Mutating a minibinder against a RiboL-PSP-HEPN domain-containing protein

The starting design is a 77-residue minibinder that rests three strands and a loop against a mostly helical surface of its target, a RiboL-PSP-HEPN domain-containing protein from Polynucleobacter. All structures and effects on binding here are computed estimates, not measurements.

Target sequence, possibly one domain of the protein: MILKDTGDIVKALGYLALYAAYVEEAIDECINTLLPYDSNQPKNLHRFPTSQKIKYIQGRLSHCHLTQELVTFPQLLDHLEDLFEERNLIIHGRIYGSLQGEADILRPGRPTGSEREITSAELTDLANLFFNTLNSLNYAAFYSLRRYLN

Starting binder: RRLLVVVKDGDEITQFTLDDDDDDDDDDGISLTNITVDPLNPTEAERKVKDKAAKKVKKERGLPDDKHVRVKLIFIQ

A model of the two together, with the target as the first chain:
């Protein structure tokens, strides 16, 4: 579903959180498909941060000859790394309200990060970007990766 | 347009495809054009497809009618 910005930054944060969580679930399904075929299974991988889960998948693919159905999957994984990095900056930061008619301010959680303006439109766009990856990621998890390993 | 239906019961996965012109059920009012595959905002058509798929797989595997299974819908070309 493509969301339209309503001007409500709290609602936009809600959509971001929910769609990112569905993508995290799909990443776990990719891992579920790959783990049985890994002779060096990492312990407790499902408890790792999402960035580490994505790197695991990337590592498994780097040693393989990719089928036509998987040739674009590394690009999808790179895209997901960027999306989660941006999501993490937002959720680990602080959003401060501004006077009416002025943009809200994101103060990043990292000591070297700079404050910047942030809007409900930007957050809605990010939520839509997560949603737009979901079908392709699930297709990899339940179809393309299974063919590759078998 | 085709739909990949995945039914998951723990580690057991059953998969099959559905096409737009499925006509094997006389109470089937389900149209694949009304399916968005949005987990947050499922349509009635999606709920019907999921319910039918869950019942089909439980019957095939001899599982109780009230056992909870997960169903995912995925668009394929």
């Amino acid at each position: 579903m493509i969301l339209k910005d309503t001007g409500d930054i709290v609602k936009a944060l809600g959509y971001l959180a929910l769609y990112a969580a569905y993508v995290e679930e799909a990443i776990d399904e990719c891992i579920n498909t790959l783990l049985p075929y890994d002779s060096n299974q990492p312990k407790n991988l499902h408890r790792f941060p999402t960035s580490q889960k994505i790197k695991y998948i990337q590592g498994r693919l780097s040693h393989c000859h990719l089928t036509q159905e998987l040739v674009t999957f590394p690009q999808l994984l790179d895209h997901l790394e960027d999306l989660f990095e941006e999501r993490n900056l937002i959720i680990h930061g602080r959003i401060y309200g501004s006077l009416q008619g002025e943009a809200d301010i994101l103060r990043p959680g990292r000591p070297t990060g700079s404050e910047r303006e942030i809007t409900s439109a930007e957050l809605t766009d990010l939520a839509n970007l997560f949603f737009n990856t979901l079908n392709s990621l699930n297709y990899a998890a339940f179809y393309s990766l299974r063919r590759y390993l078998n | 347009r085709r739909l990949l239906v995945v039914v998951k019961d723990g580690d057991e996965i059953t998969q099959f495809t559905l096409d737009d012109d499925d006509d094997d059920d006389d109470d089937d009012g389900i149209s694949l054009t009304n399916i968005t595959v949005d987990p947050l905002n499922p349509t009635e058509a999606e709920r019907k497809v999921k319910d039918k798929a869950a019942k089909k797989v439980k019957k095939e595997r001899g599982l109780p009618d009230d056992k909870h299974v997960r169903v995912k819908l995925i668009f394929i070309q």

On the binder's strands, V6, I13, K72 and I74 gather around target F142, while L4 meets target Y143 and I76 meets target Y139. Binder K8 and K72 form salt bridges with target E29 and E25, respectively. In the binder's loop, D38 hydrogen-bonds to target Y19, P39 rests against target Y22 and L134, and L40 sits among target Y15, L18, Y19 and Y22. Each trial mutates the best design so far, called the template, and is compared with it.

1. With D23E/V37L, would the binder hold the target more firmly? Result: Yes, a firmer hold is predicted. Both positions lie in loops: 23 has no lasting target contact before or after, and 37 still only grazes target F131 and N135. Binder D38 trades target F131 for I2, and binder K72 loses its salt bridge. These contacts do not explain the gain. Both mutations enter the template.

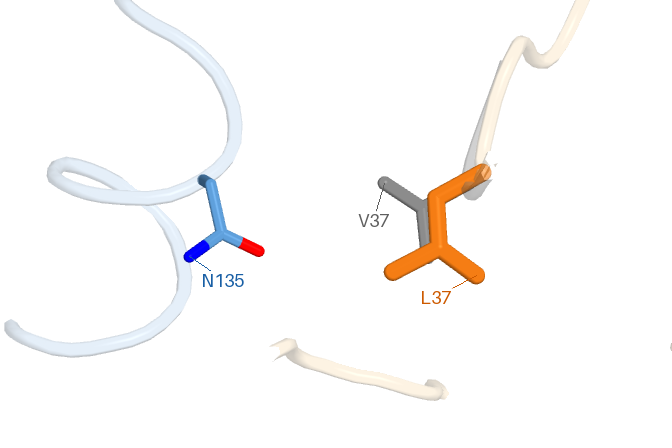
V37L near target N135, with the old side chain gray, the new one orange and the target's residues blue. These views use one predicted model apiece and draw its polar contacts as dashes; some don't hold up in repeat predictions, and the text doesn't count them.

2. Does D38N/L40F make the binder less effective? Result: Yes, it is predicted to bind far less effectively. In the loop, asparagine keeps the hydrogen bond to target Y19, but phenylalanine touches only target L18 and Y22, giving up Y15 and Y19. Binder P39 also loses target L134. The rigid ring may fit poorly where leucine sat, though removing the charge at 38 could matter too.

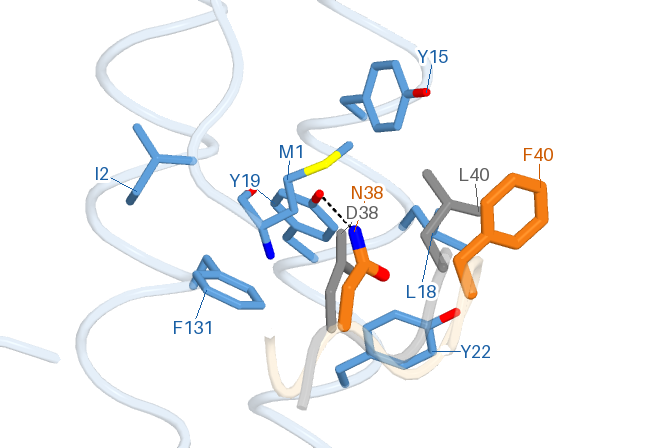
L40F and D38N with target M1, Y15, L18, Y19, Y22 and F131.

3. Weaker or stronger: the binder with K8Q/N41W? Result: Much weaker, as modelled. On the first strand, glutamine reduces the salt bridge with target E29 to a hydrogen bond and loses contact with target F142. Loop position 41 goes from brushing target Y19 to leaning on M1. That new contact may be poor compensation for a charge pair.

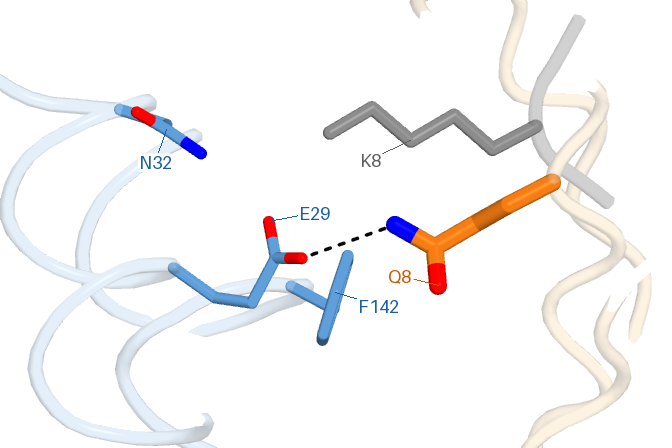
K8Q with target E29, N32 and F142.

4. Does L4V/I13V impair binding? Result: Yes, predicted binding is badly impaired. Each mutation removes a carbon from a strand side chain. Position 4 no longer reaches target Y143, while 13 skims target R146 as before. Losing the nonpolar contact with the tyrosine ring is the likelier cause, though it is not tested alone.

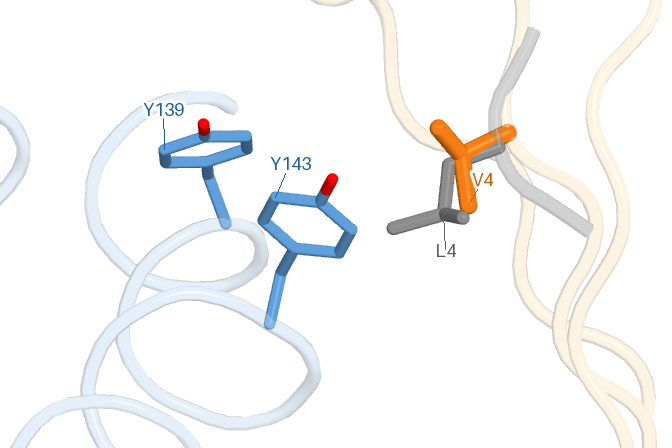
L4V with target Y139 and Y143.

5. Would D38T/K72L give the binder a firmer hold? Result: No, a far looser one is expected. In the template, loop residue D38 touches target I2 and hydrogen-bonds to Y19, while K72, on the third strand, lies against target F142. The variant cannot be placed reliably, so its contacts offer no explanation.

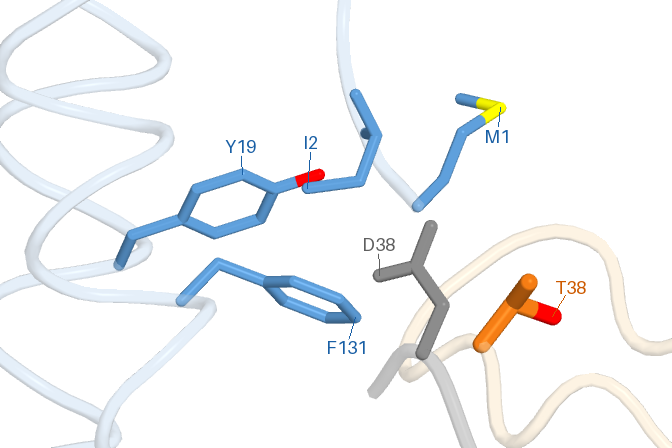
D38T with target M1, I2, Y19 and F131.

6. Is the binder less effective with L4N/R70K? Result: Yes, far less effective in the prediction. Polar asparagine only grazes target Y143. On the third strand, the template's R70 forms salt bridges with target E25 and E29, whereas lysine makes no lasting contact. Positive charge alone seems insufficient to keep those bridges, perhaps because they need arginine's reach and forked tip.

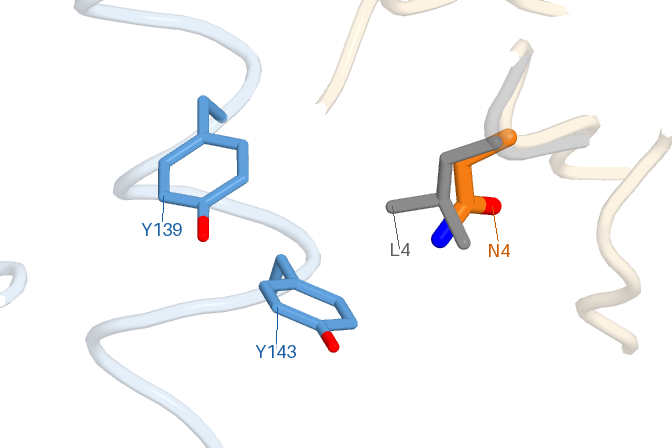
L4N with target Y139 and Y143.

7. Weaker or stronger with L4D/R70Y? Result: Computed binding is much weaker. Aspartate touches target Y143 and hydrogen-bonds to it, while tyrosine replaces the arginine's salt bridges with a hydrogen bond to target E25. These bonds probably cannot make up for the lost charge pairing and leucine's nonpolar surface.

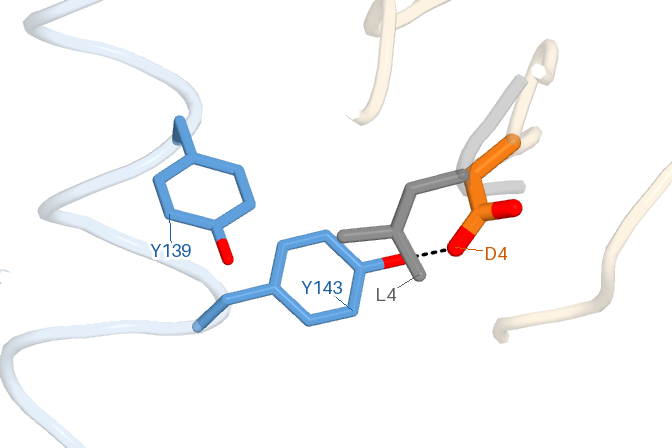
L4D with target Y139 and Y143.

8. Does I74T/F75N harm binding? Result: Yes, severely, according to the prediction. On the template's third strand, I74 nestles against target N138, Y139 and F142, and the backbone of binder F75 hydrogen-bonds to target N135. No dependable arrangement emerges for the variant. Smaller, polar side chains may remove nonpolar packing or unsettle the strand.

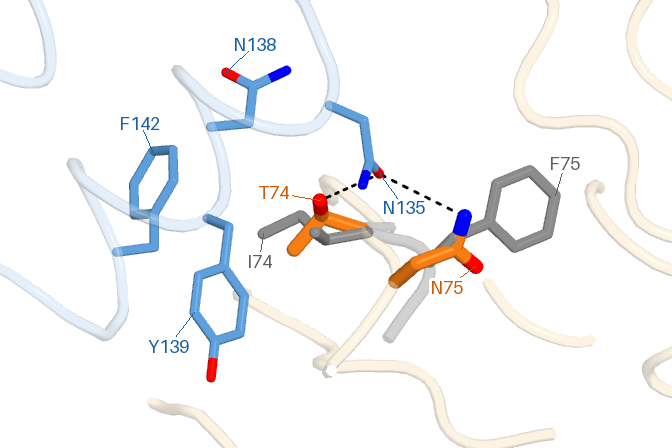
I74T and F75N with target N135, N138, Y139 and F142.

9. Carrying V6M/I74W, would the binder grip more firmly? Result: No, its modelled grip is far weaker. Both strand positions touch target F142 in the template, and both replacements are larger. Crowding around that ring is plausible, but the variant's placement is too uncertain to show it.

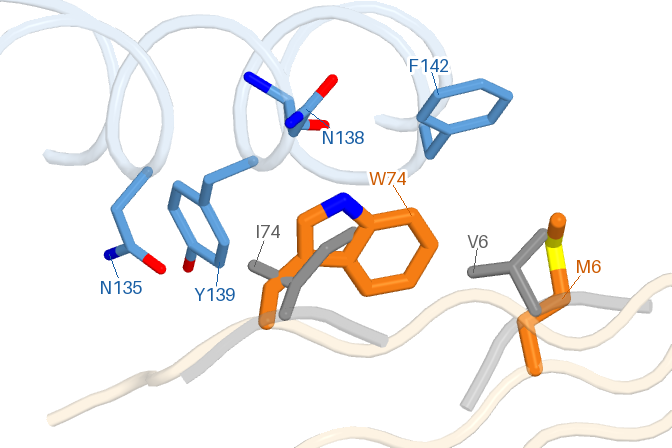
I74W and V6M with target N135, N138, Y139 and F142.

10. Does Q15M/D38E render the binder less effective? Result: Yes, predicted binding falls sharply. On the second strand, methionine makes fuller contact with target F142 than glutamine does. In the loop, glutamate meets target M1 and F131 instead of I2 and Y19, losing the hydrogen bond, and binder P39 loses target L134. Since the charge at 38 is unchanged, the extra length may be the trouble.

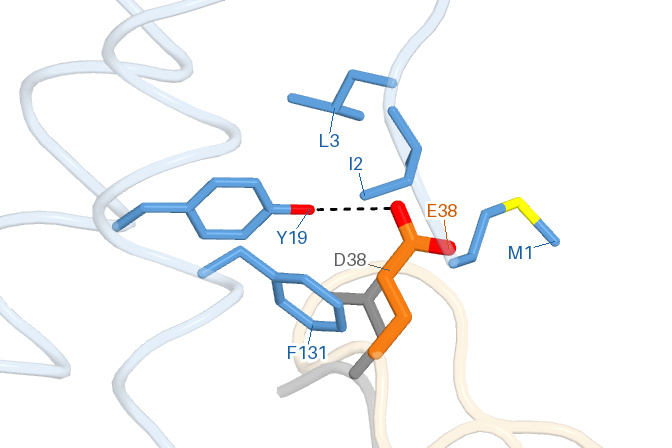
D38E with target M1, I2, Y19 and F131.

11. Weaker or stronger: the binder with E46Q/K72F? Result: Stronger, as computed. Helix position 46 has no lasting target contact in either form. At 72, phenylalanine keeps the contact with target F142 and adds E29. Binder K8, I13 and L37 also settle against target E29, F142 and N135, respectively. An aromatic ring may suit this spot better than a lysine that has lost its salt bridge, though E46Q could contribute. Both mutations join the template.

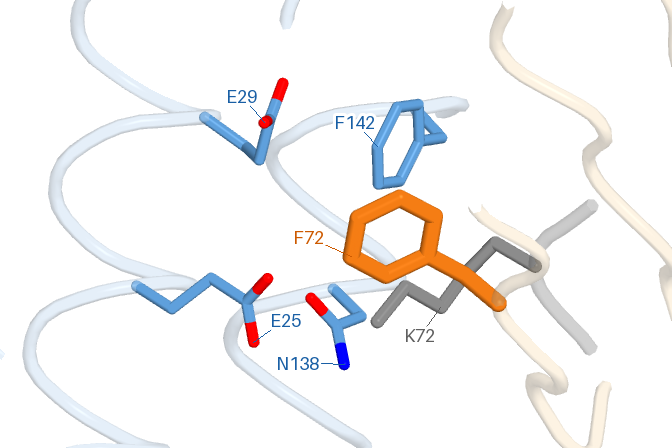
K72F with target E25, E29, N138 and F142.

12. Does I13V/I74L impair binding? Result: Yes, a large loss is predicted. In the new template, I13 touches target F142, and I74 touches target N138 and Y139. The variant finds no convincing position on the target. Both changes preserve nonpolar character, which suggests that length or branching matters on these strands.

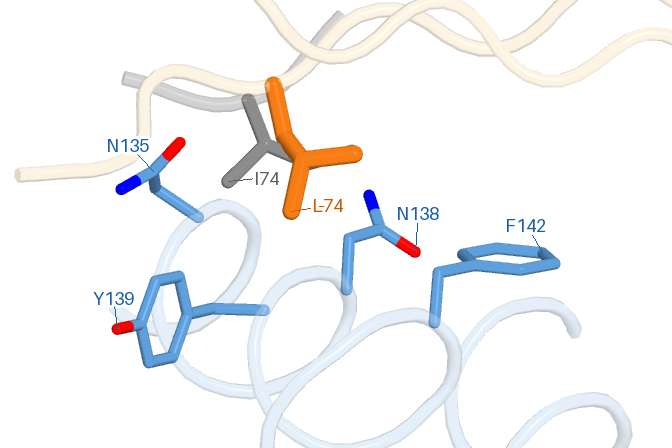
I74L with target N135, N138, Y139 and F142.

13. With Q15E/D65E, would the binder hold on more firmly? Result: No, it is expected to hold about as firmly as before. Position 15 exchanges a glancing contact with target F142 for a salt bridge with R146, while loop position 65 still makes no lasting contact. The new charge pair may only repay the cost of shedding water. Neither mutation is kept.

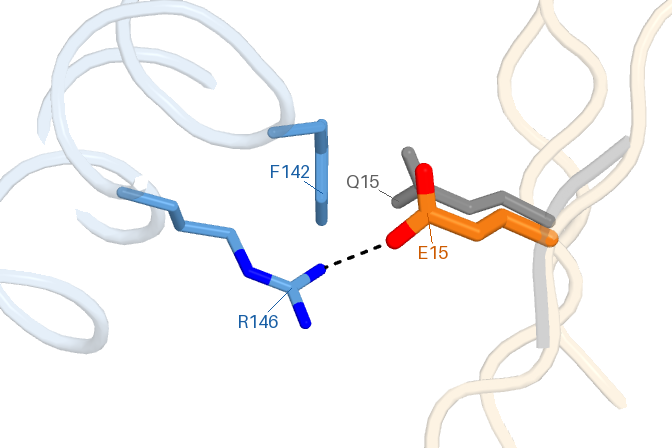
Q15E with target F142 and R146.

14. Does L40I/R70A make the binder less effective? Result: Yes, less effective, as modelled. Isoleucine retains the loop's contacts with target Y15, L18, Y19 and Y22. Alanine gives up the salt bridges to target E25 and E29, and binder I13 loses target F142. The missing arginine is the likelier cause, although isoleucine is not tested separately.

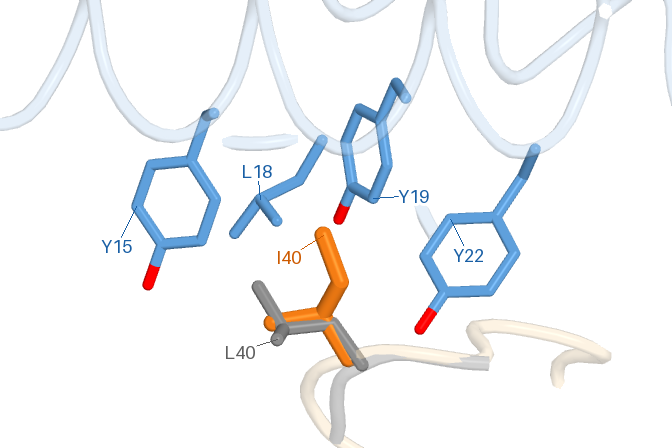
L40I with target Y15, L18, Y19 and Y22.

15. Weaker or stronger with I13T/D38E? Result: Far weaker in the prediction. Threonine puts a smaller, polar side chain where isoleucine meets target F142, and glutamate lengthens the residue that bonds to target Y19. The new contacts are uncertain. Together with trial 10, this casts suspicion on D38E without isolating it.

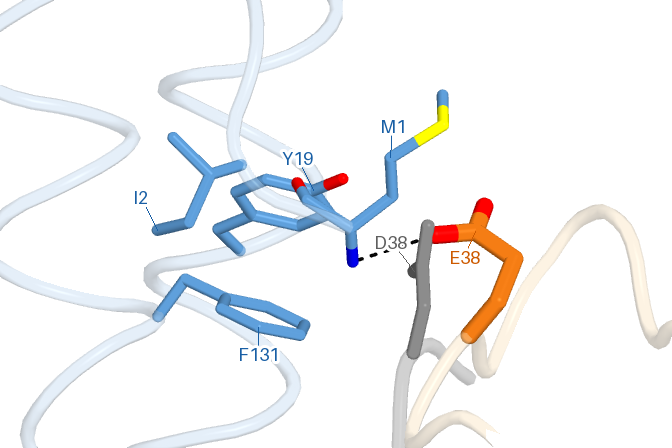
D38E with target M1, I2, Y19 and F131.

16. Does binding suffer with V6Q/I74V? Result: Yes, computed binding suffers greatly. Glutamine brings a polar amide to the position facing target F142, and valine trims the side chain lying against target N138 and Y139. Either could loosen the strands' packing, but there is no trustworthy arrangement to confirm it.

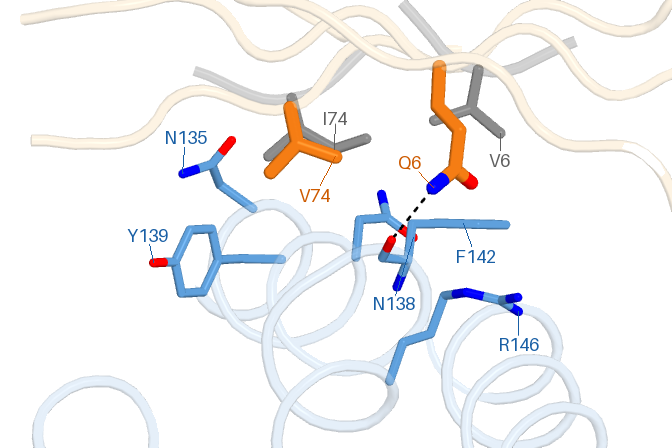
I74V and V6Q with target N138, Y139, F142 and R146.

17. Would K8Y/R70M tighten the binder's hold? Result: No, the predicted hold is much looser. The mutations remove the positive charges that pair with target E29 and, in the arginine's case, E25 as well. Where the variant sits is unresolved, but neutral side chains presumably serve this acidic patch poorly.

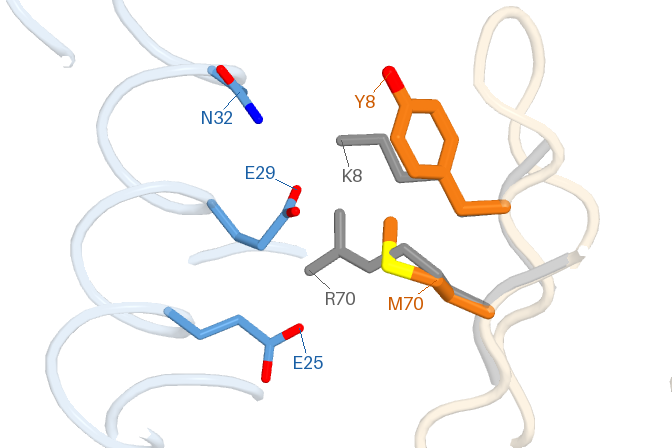
R70M and K8Y, with the variant laid onto the template's pose, beside target E25, E29 and N32.

18. Is the binder less effective with N41M/I74H? Result: Yes, far less effective binding is expected. The template's N41 only brushes target Y19, whereas I74 lies closely against target N138 and Y139. The variant has no reliable placement. Flat, polar histidine may be a poor substitute for isoleucine, though the loop mutation could share the blame.

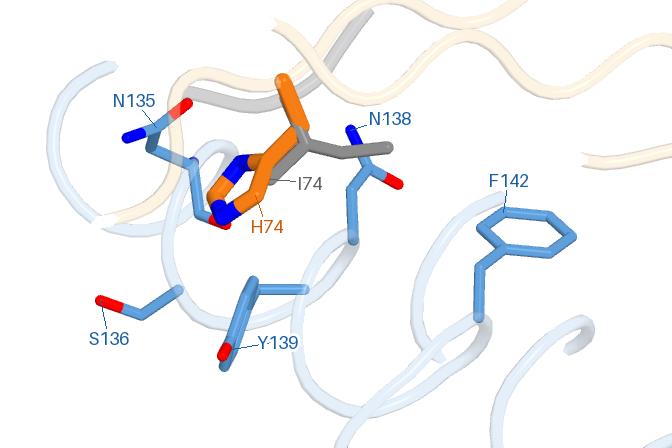
I74H with target N135, N138, Y139 and F142.

19. Weaker or stronger: the binder with P39D/F75W? Result: Much weaker, by prediction. The template's P39 rests against target Y22, F131 and L134, while F75 bonds through its backbone to target N135. The variant's contacts cannot be read with confidence. Aspartate may loosen the loop and bring charge to a nonpolar patch, and bulky tryptophan may disturb the strand.

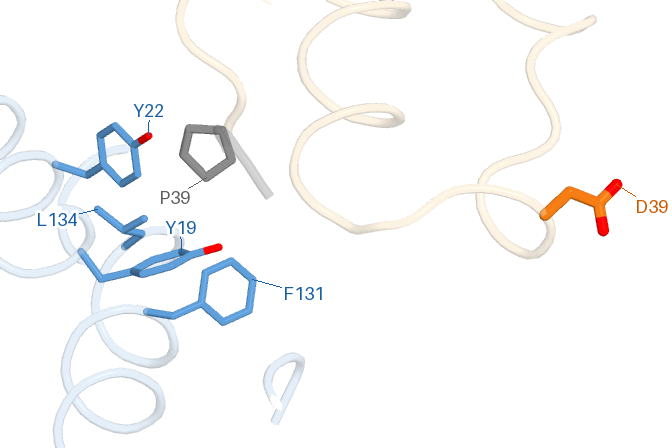
P39D, with the variant laid onto the template's pose, beside target Y19, Y22, F131 and L134.

The best design is the template from trial 11, carrying D23E/V37L/E46Q/K72F. It is predicted to bind far better than the starting design, and its interface is modelled with confidence.

Final binder: RRLLVVVKDGDEITQFTLDDDDEDDDDDGISLTNITLDPLNPTEAQRKVKDKAAKKVKKERGLPDDKHVRVFLIFIQ

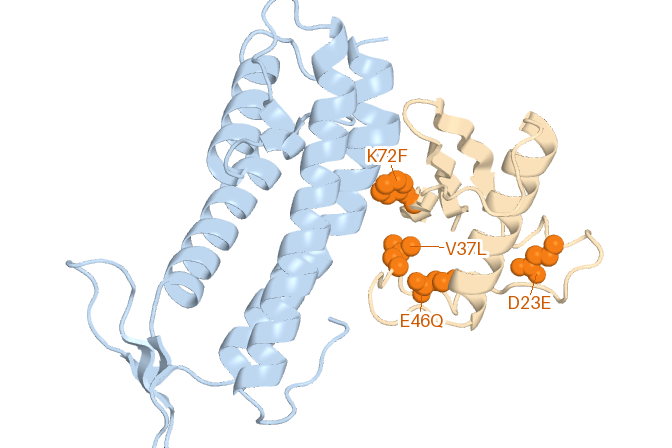
The whole final complex, with the target pale blue, the binder pale orange and the side chains that differ from the start as orange spheres.

What does this target want from a binder? Because the mutations come in pairs, preferences at single positions are inferences. In the loop, the predictions favor a short acidic D38 bonded to target Y19, proline at 39 against target Y22, F131 and L134, and an aliphatic residue such as leucine at 40 among target Y15, L18, Y19 and Y22.

On the strands, they favor nonpolar V6 and I13 and aromatic F72 around target F142, with binder I74 and I76 against target Y139 and the backbone of binder F75 bonded to target N135. Every variant replacing I74 fares far worse, even with leucine or valine. Leucine also seems preferable at 4, although it is not among the final design's main contacts. Facing target E25 and E29, the predictions favor arginine at 70, supported by lysine at 8.

They disfavor neutralizing those two basic residues, lengthening 38, placing a ring at 40, and making V6, I13 or I74 polar or differently shaped. An added salt bridge to target R146 brings no evident predicted gain.